# Designing a minibinder against a deazaflavin-dependent oxidoreductase

The target is a nitroreductase family deazaflavin-dependent oxidoreductase from an Anaerolineales bacterium: MEQQLDEGLKQDRTIDITTIGRTTGAKRRIEIWFFNIDGRIYITGSPGTRGWYANMLANPKITFHLKCTVRGDIPGRAYPVTDTKERQRVLLAIFDELDGDRDLDMWITRSPLVEVDPCMDKVEIC

The starting binder has 77 residues: MKKPKIKEVEAFPFDENSAYIDLLFEDDYSGEAFIDFKNKTFSLIVYFSKYAQRALFFSFDELKKMALDYIEKEKKQ

The two are predicted to dock like this:
Amino acid sequence: MEQQLDEGLKQDRTIDITTIGRTTGAKRRIEIWFFNIDGRIYITGSPGTRGWYANMLANPKITFHLKCTVRGDIPGRAYPVTDTKERQRVLLAIFDELDGDRDLDMWITRSPLVEVDPCMDKVEIC
Amino acid sequence: MKKPKIKEVEAFPFDENSAYIDLLFEDDYSGEAFIDFKNKTFSLIVYFSKYAQRALFFSFDELKKMALDYIEKEKKQ
């Protein structure tokens, strides 16, 4: 089971994530893409403040809901990527996996970008 | 088809003419849209998401009012 979930984290793209609402504490589930870059898991979105990002900043506990090649719920913690050089490195790698043109400078400056540390072994480790 | 019931609205200004809106539905799923106030249109974020597509049950004017009401409320805090 854990090995199948690890395979989904390497192969899948479309997931749901559940975040904790920063105002009410209510669970909020949204569909989004994630990116596995050299074994590390990232979530990003178009430039500007986003609700899921604001929730992660206030409470880093999230749940990954794999639903494509593998189905499973993985608890994790979201860590904002704020260093400009690291943001550029990660976003360039993400752009290599996407179609279309994007304004790299605006994404480096204004895009939400988080790294997710999944708790594969135990729920409590995160 | 019935309009989806909204539990919570949040909105985030992007520039002077636009904002993101985040709609939380009664089943705890949410969807995002980008509102262009100048051109009076909106687009879905993650357009293939069936949760984001729930925003299509609302008019531009409805989404605009929801977003501006939230933004105005946040200014008072």
């Amino acid at each position: 089971m854990e090995q199948q979930l690890d395979e989904g984290l390497k192969q899948d793209r479309t997931i749901d994530i559940t975040t904790i609402g920063r105002t009410t504490g209510a669970k909020r589930r949204i569909e989004i893409w994630f990116f596995n870059i050299d074994g590390r898991i990232y979530i990003t979105g178009s430039p500007g403040t986003r609700g899921w990002y604001a929730n992660m900043l206030a409470n880093p506990k999230i749940t990954f809901h794999l639903k494509c090649t593998v189905r499973g719920d993985i608890p994790g913690r979201a860590y904002p990527v704020t260093d400009t050089k690291e943001r550029q490195r990660v976003l360039l790698a993400i752009f290599d996996e996407l179609d279309g043109d994007r304004d790299l400078d605006m994404w480096i400056t204004r895009s939400p970008l988080v790294e997710v540390d999944p708790c594969m072994d135990k729920v409590e480790i995160c | 088809m019935k309009k989806p019931k909204i539990k919570e609205v949040e909105a985030f200004p992007f520039d002077e003419n636009s904002a993101y809106i985040d709609l939380l539905f009664e089943d705890d799923y949410s969807g995002e849209a980008f509102i262009d106030f100048k051109n009076k249109t909106f687009s879905l974020i993650v357009y293939f998401s069936k949760y984001a597509q729930r925003a299509l049950f609302f008019s531009f004017d409805e989404l605009k009012k929801m977003a501006l009401d939230y933004i105005e409320k946040e200014k008072k805090q």

The site centers on a target strand running from Lys27 to Trp33. Around it lie the target's Thr14, Asp16 and Arg22, a loop from Ser46 to Arg50, and the helical residues Gly51, Trp52 and Arg110. All structures and binding effects here come from computation, with no measurement behind them.

Each round edits the best design so far and is judged against it. Edited residues always belong to the binder.

## Strand 3 and its neighbors

Problem: Round 1 changes Ser30 to Glu. The serine, in binder strand 3, hydrogen-bonds to the backbone of target Arg29. Would this compromise the binder's hold?

Solution: Yes, the predicted hold is far weaker. No reliable pose emerges. Glutamate can make the same backbone-to-backbone bond, so the contacts leave the loss unexplained.

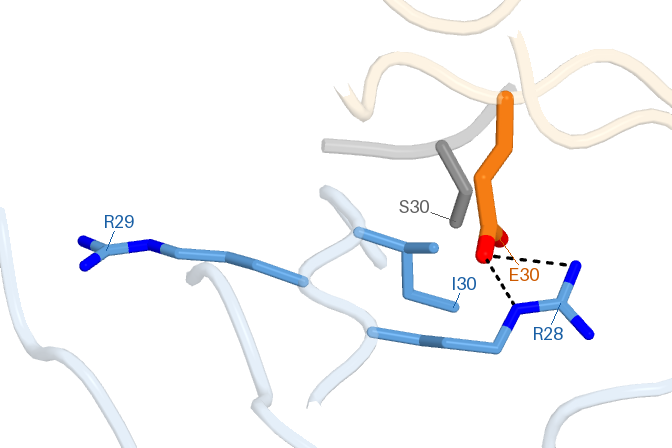
Ser30 to Glu near target Arg28, Arg29 and Ile30, with the old side chain gray, the new one orange and the target's residues blue. These views use one predicted model apiece and draw its polar contacts as dashes; the text counts only contacts that most of the models share.

Problem: Round 2 changes Glu8 to His, Tyr29 to Val, Glu32 to Tyr and Val46 to Tyr. On the target, Glu8 forms a salt bridge with Arg28, Tyr29 rests on Arg29, Glu32 meets Ile30 and Arg50, and Val46 grazes Glu31. Is the variant an improvement?

Solution: No, predicted binding is on par, and the starting design stays. His8, Val29 and Tyr32 hardly reach the target, while Tyr46 settles against its Ile32 and Trp33. New packing may offset the lost salt bridges.

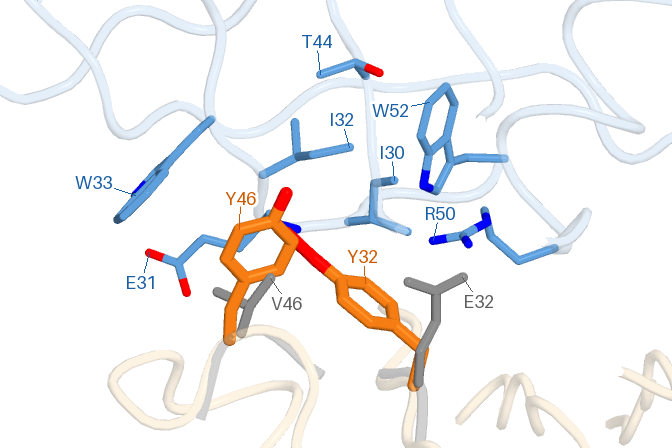
Glu32 to Tyr and Val46 to Tyr, with target Ile30, Glu31, Ile32, Trp33 and Arg50.

## The helix and the sheet

Problem: Round 3 changes Leu56 to Lys, at a helix position with no lasting target contact. Does the variant lose affinity?

Solution: No, it gains predicted affinity, and Lys56 is carried forward. The lysine makes no lasting contact either, so any benefit is presumably indirect, perhaps through the binder's fold or surface charge.

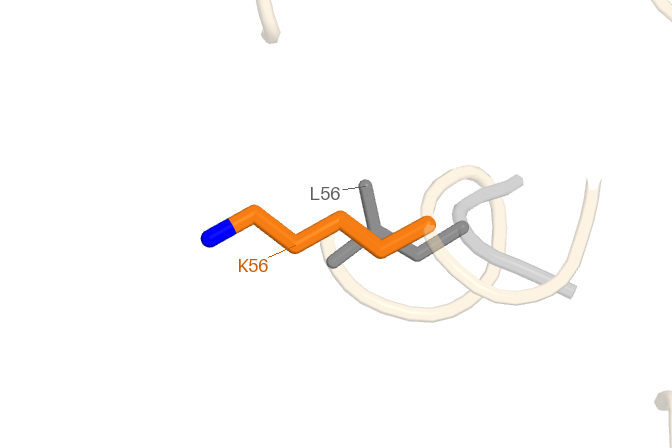
Leu56 to Lys, with no target residue near enough to draw.

Problem: Round 4 changes Phe14 to Leu, Leu24 to Met, Tyr29 to Trp and Glu32 to Arg. Phe14 lies against target Pro47, Gly48 and Arg110. Leu24 and Tyr29 rest on target Arg28 and Arg29, respectively, and Glu32 pairs with target Arg50. Is this set deleterious to binding?

Solution: Yes, severely so in the prediction, which finds no dependable pose. An arginine facing target Arg50 could turn attraction into repulsion, though any of the edits may contribute.

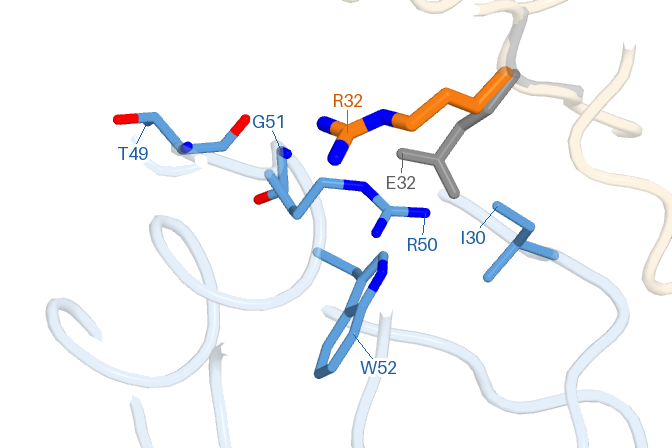
Glu32 to Arg, laid onto the earlier design's pose near target Ile30, Arg50 and Trp52.

Problem: Round 5 changes Asp28 to Leu. This strand 3 aspartate shares a backbone hydrogen bond with target Arg29. Is affinity likely to rise or fall?

Solution: It is predicted to fall sharply, and the binder cannot be placed with confidence. Leucine has the same backbone groups, so the side chain evidently matters. Aspartate may support the local shape that presents the strand for pairing.

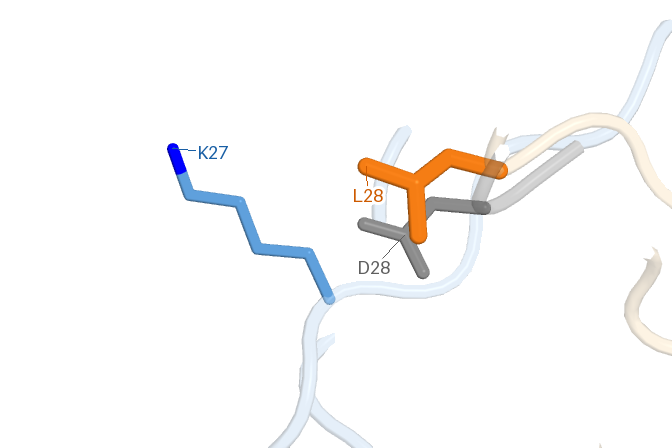
Asp28 to Leu, laid onto the earlier design's pose beside target Lys27.

## Facing the target's Ser46 to Arg50 loop

Problem: Round 6 changes Glu8 to Leu, Tyr20 to Glu and Ile45 to Ala. Glu8 pairs with target Arg28. Tyr20, in strand 2, hydrogen-bonds to the backbone of target Pro47 and lies against Pro47, Gly48 and Arg50, while Ile45 brushes the same loop. Would these edits compromise the hold?

Solution: Yes, the modelled hold is much weaker. The pose shifts: Leu8 meets target Thr24, Glu20 pairs with target Arg22, and Ala45 touches target Arg50. Binder Glu10 loses target Arg22, and binder Phe14 loses its backbone bond to target Arg110. The new contacts apparently cannot replace the old, but no single edit can be blamed.

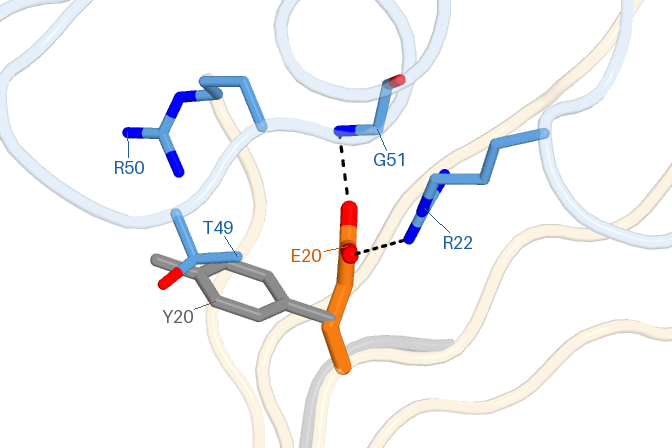
Tyr20 to Glu, with the old binder laid onto the new pose near target Arg22, Thr49, Arg50 and Gly51.

Problem: Round 7 changes Tyr20 to Glu, Asp27 to Glu and Val46 to Asn. Tyr20 lies on the target loop, Asp27 has no lasting contact, and Val46 grazes target Glu31. Does this improve on the best design so far?

Solution: Yes, predicted binding improves, and all three edits are carried forward. Glu20 hydrogen-bonds to the backbone of target Thr49 and Arg50 and takes over the Arg50 salt bridge from binder Glu32. Asn46 bonds to the backbone of target Glu31, while Glu27 stays clear. These polar contacts plausibly help, and Glu20 alone is unlikely to explain round 6.

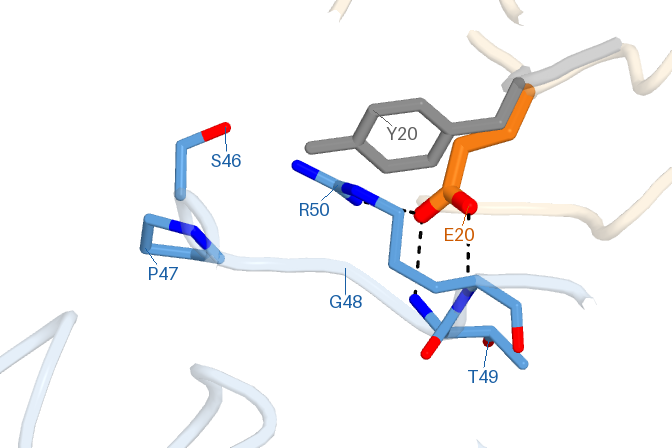
Tyr20 to Glu beside the target loop from Ser46 to Arg50.

## The phenylalanines and the acidic side chains

Problem: Round 8 changes Glu10 to Met, Phe12 to Glu, Asp28 to Phe and Phe48 to Ile. Glu10 pairs with target Arg22 and Arg28, and Phe12 covers target Arg22 and Thr49 through Gly51. Asp28 bonds to the target strand, and Phe48 sits against target Thr14, Glu31, Ile32 and Trp33. Does the variant lose affinity?

Solution: Yes, a great deal of predicted affinity is lost, with no convincing pose. Removing charge pairing and aromatic packing together offers several possible causes.

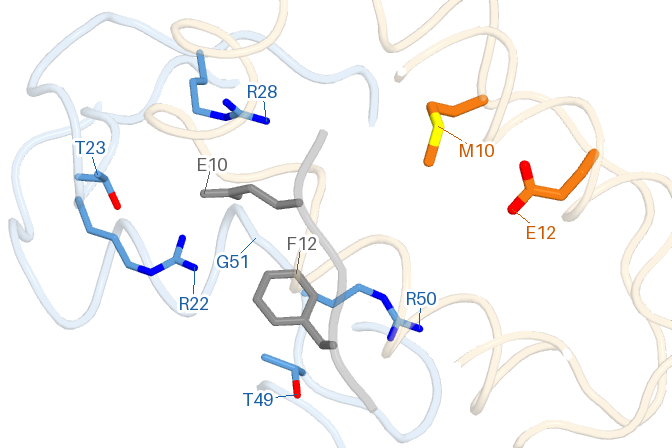
Phe12 to Glu and Glu10 to Met, laid onto the earlier design's pose near target Arg22, Arg28 and Arg50.

Problem: Round 9 changes Phe12 to Ile, Phe14 to Leu, Glu32 to Asp and Phe48 to Tyr. Phe12 and Phe14 rest along the target loop, Glu32 touches target Ile30 and Gly51, and Phe48 adjoins target Trp33. Are these edits deleterious?

Solution: Yes, they are predicted to be very damaging, and no trustworthy pose results. Each swap stays within a chemical class, which suggests that shape and reach matter at one or more of these positions.

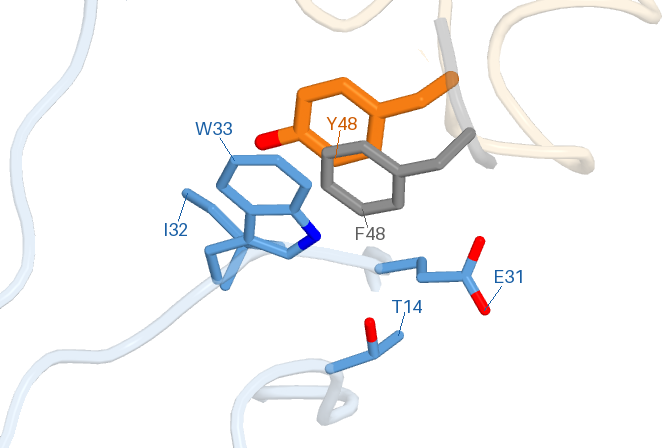
Phe48 to Tyr among target Thr14, Glu31, Ile32 and Trp33.

Problem: Round 10 changes Glu8 to Lys, Phe14 to Leu, Ser30 to Asp and Asn46 to Glu. On the target, these residues respectively engage Arg28, the Pro47 and Arg110 patch, the Arg29 backbone and the Glu31 backbone. Should we expect affinity to be gained or lost?

Solution: Lost, by a wide predicted margin, and the pose is unresolved. Lys8 would face target Arg28 and Glu46 would approach target Glu31, so like charges may repel. Leu14 recurs from rounds 4 and 9, but has not been tried alone.

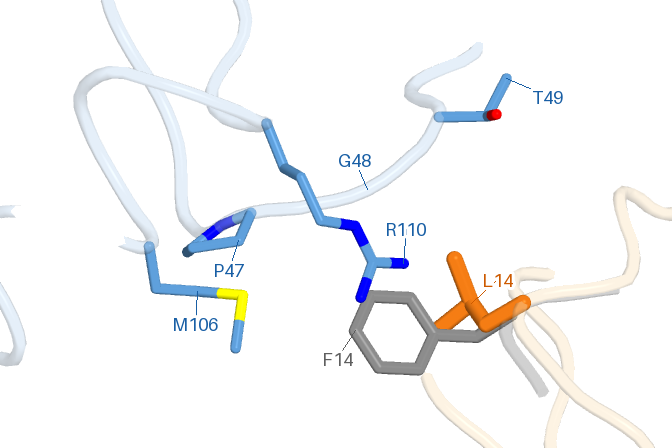
Phe14 to Leu near target Pro47, Gly48, Thr49, Met106 and Arg110.

Problem: Round 11 changes Glu10 to Lys, Leu24 to Glu, Ser30 to Ala and Phe48 to Leu. Glu10 pairs with target Arg22 and Arg28, Leu24 leans on that same Arg28, Ser30 bonds to the target strand, and Phe48 lies by target Trp33. Would the hold suffer?

Solution: Yes, the computed hold weakens greatly, leaving no credible pose. A lysine among arginines and the loss of a broad ring are both plausible causes.

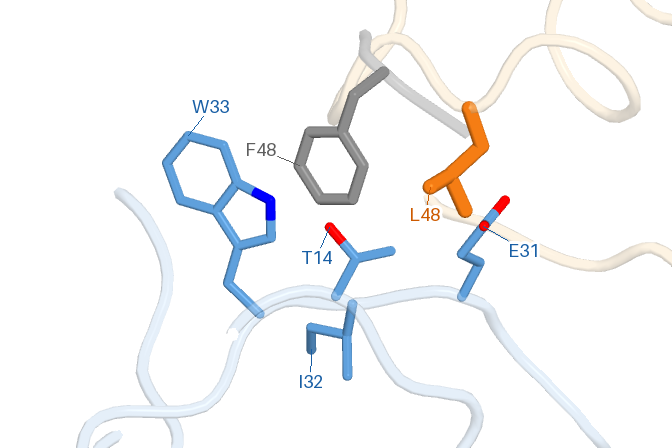
Phe48 to Leu, laid onto the earlier design's pose near target Thr14, Glu31, Ile32 and Trp33.

## Across the sheet and the adjoining loop

Problem: Round 12 changes Glu20 to Tyr, Ser30 to Glu, Ser43 to Glu and Leu44 to Pro. Glu20 grips target Thr49 and Arg50, and Ser30 bonds to the backbone of target Arg29. Ser43 and Leu44, in strand 4, have no lasting target contact. Is this an improvement?

Solution: Yes, binding is predicted to improve, and all four edits are carried forward. Tyr20 hydrogen-bonds to target Ser46 and the Pro47 backbone, and binder Glu32 regains target Arg50. Glu30 keeps the backbone bond, packs against target Arg28 and Ile30, and forms a salt bridge with that arginine. Glu43 and Pro44 stay off the target, while binder Tyr47 now meets target Trp33.

Ser30 to Glu alone fared badly in round 1, so its value seems to depend on the surrounding sequence. The contacts do not reveal which other edit makes the difference.

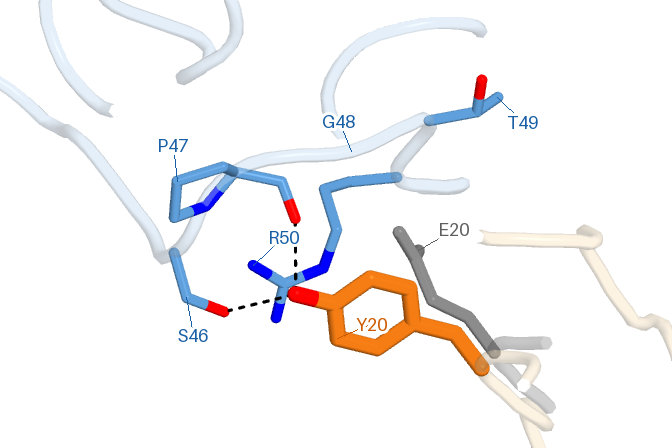
Glu20 to Tyr beside target Ser46, Pro47, Gly48, Thr49 and Arg50.

Problem: Round 13 changes Tyr20 to Asp, Asp28 to Glu and Phe48 to Leu. Tyr20 touches target Ser46, Pro47 and Arg50, Asp28 bonds to target Arg29, and Phe48 spans target Thr14 and Glu31 through Trp33. Does the variant lose affinity?

Solution: Yes, predicted affinity drops steeply. Asp20 pairs with target Arg50 while binder Glu32 loses it, and Glu28 keeps the backbone bond. Leu48 touches only target Trp33. Since an acid at position 20 was acceptable in round 7, the reduced packing at 48 is a reasonable suspect, though it is not isolated here.

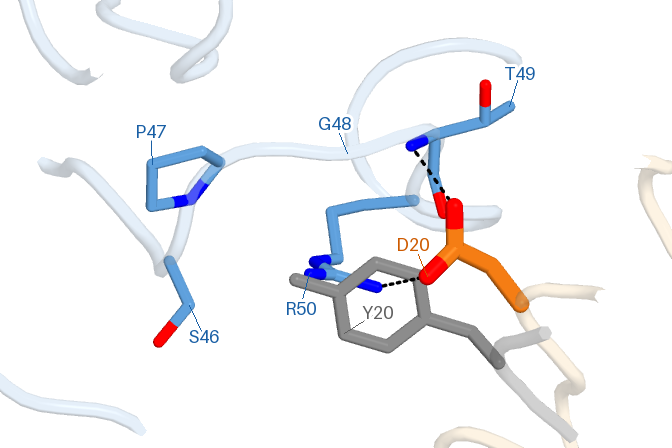
Tyr20 to Asp beside the target loop from Ser46 to Arg50.

Problem: Round 14 changes Glu30 to Arg. The glutamate pairs with target Arg28, touches target Ile30 and bonds to the backbone of target Arg29. Is the edit deleterious?

Solution: Yes, predicted binding is weaker. The backbone bond survives, but Arg30 sits close to target Arg22 and Arg28, and binder Glu10 loses its salt bridge with the latter. Repulsion in an already positive patch is the likely reason.

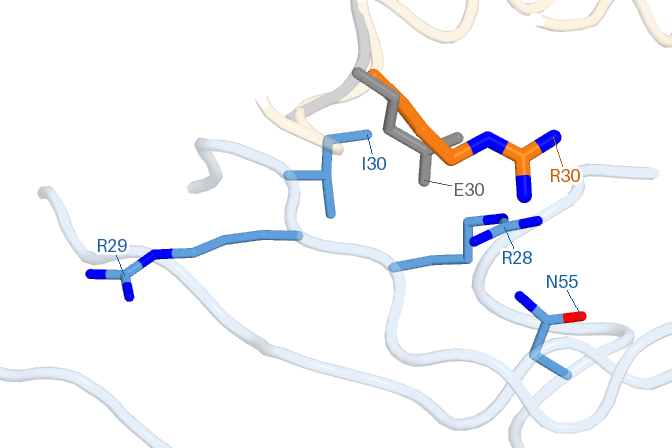
Glu30 to Arg near target Arg28, Arg29, Ile30 and Asn55.

Problem: Round 15 changes Glu10 to Tyr, Tyr20 to Leu, Glu30 to Pro and Ser49 to Ala. Glu10 and Glu30 pair with the target's arginines, Tyr20 bonds to its loop, and Ser49 hydrogen-bonds to its Glu31. Is a gain or a loss of affinity more likely?

Solution: A large loss is predicted, and no firm pose is found. Every edit removes a charge or a hydroxyl used at the interface. Proline also lacks a backbone NH, which could disrupt strand pairing.

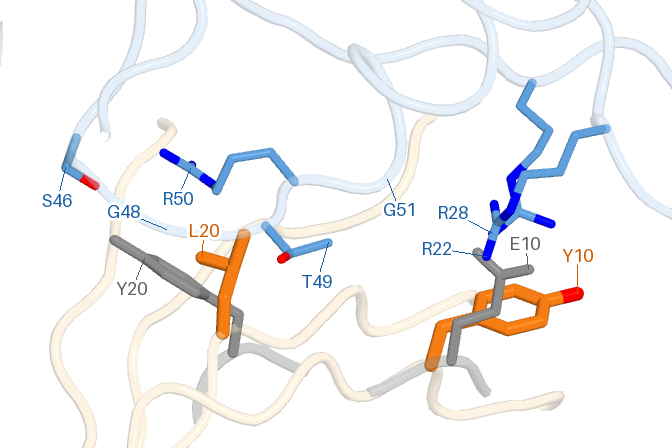
Tyr20 to Leu and Glu10 to Tyr, laid onto the earlier design's pose near target Arg22, Arg28, Ser46 and Arg50.

Problem: Round 16 changes Phe48 to Ile. This loop phenylalanine lies against target Thr14, Glu31, Ile32 and Trp33. Would the edit compromise the hold?

Solution: Yes, the predicted hold is far weaker. Ile48 makes no lasting contact, and its binder neighbors Asn46 and Tyr47 lose target Glu31 and Trp33, respectively. The flat ring probably anchors this loop in a way that a smaller, branched side chain cannot.

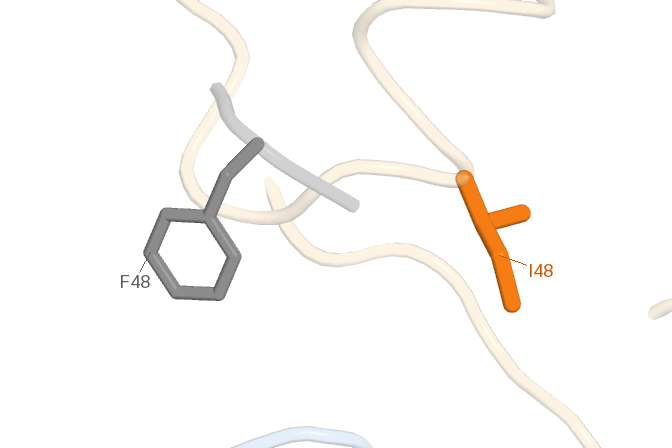
Phe48 to Ile, with the old binder laid onto the new pose and no target residue near enough to draw.

## What this target wants

The best design overall comes from round 12: MKKPKIKEVEAFPFDENSAYIDLLFEEDYEGEAFIDFKNKTFEPINYFSKYAQRAKFFSFDELKKMALDYIEKEKKQ

It differs from the start by Asp27 to Glu, Ser30 to Glu, Ser43 to Glu, Leu44 to Pro, Val46 to Asn and Leu56 to Lys. Its predicted binding is far better, and its interface is modelled with confidence.

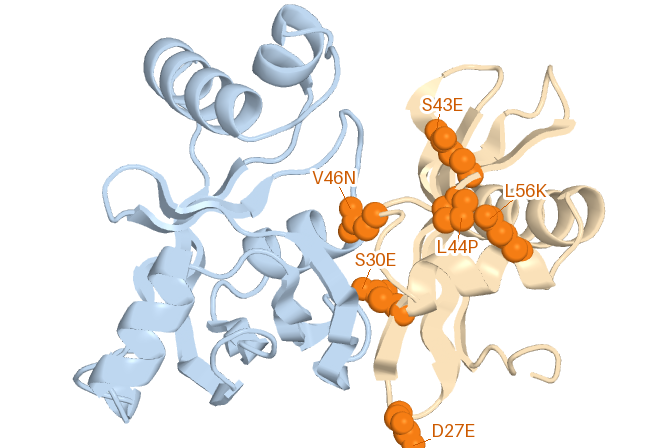
The final complex, with the target pale blue, the binder pale orange and the side chains that differ from the start as orange spheres.

The predictions favor a binder strand whose Asp28 and position 30 bond to the backbone of target Arg29, with acidic side chains facing the target's arginines. Binder Glu8, Glu10 and Glu30 meet target Arg28, Glu10 also reaches target Arg22, and Glu32 meets target Arg50. Glu30 is favored only in the later sequence context, and Glu8 and Glu32 could be exchanged in a variant that added packing elsewhere.

They also favor aromatic packing on both flanks. Binder Phe48 has the clearest support, lying by target Trp33 while binder Asn46 and Ser49 hydrogen-bond to target Glu31. Binder Phe12 and Phe14 cover the target's loop, although neither was changed alone. Position 20 can serve that loop as tyrosine or, in the right company, glutamate, and lysine is preferred to leucine at position 56, away from the interface.

The predictions argue against positive charge facing the target's arginines, leucine in place of Asp28, proline in the pairing strand, and smaller aliphatic side chains in place of the phenylalanines, above all Phe48.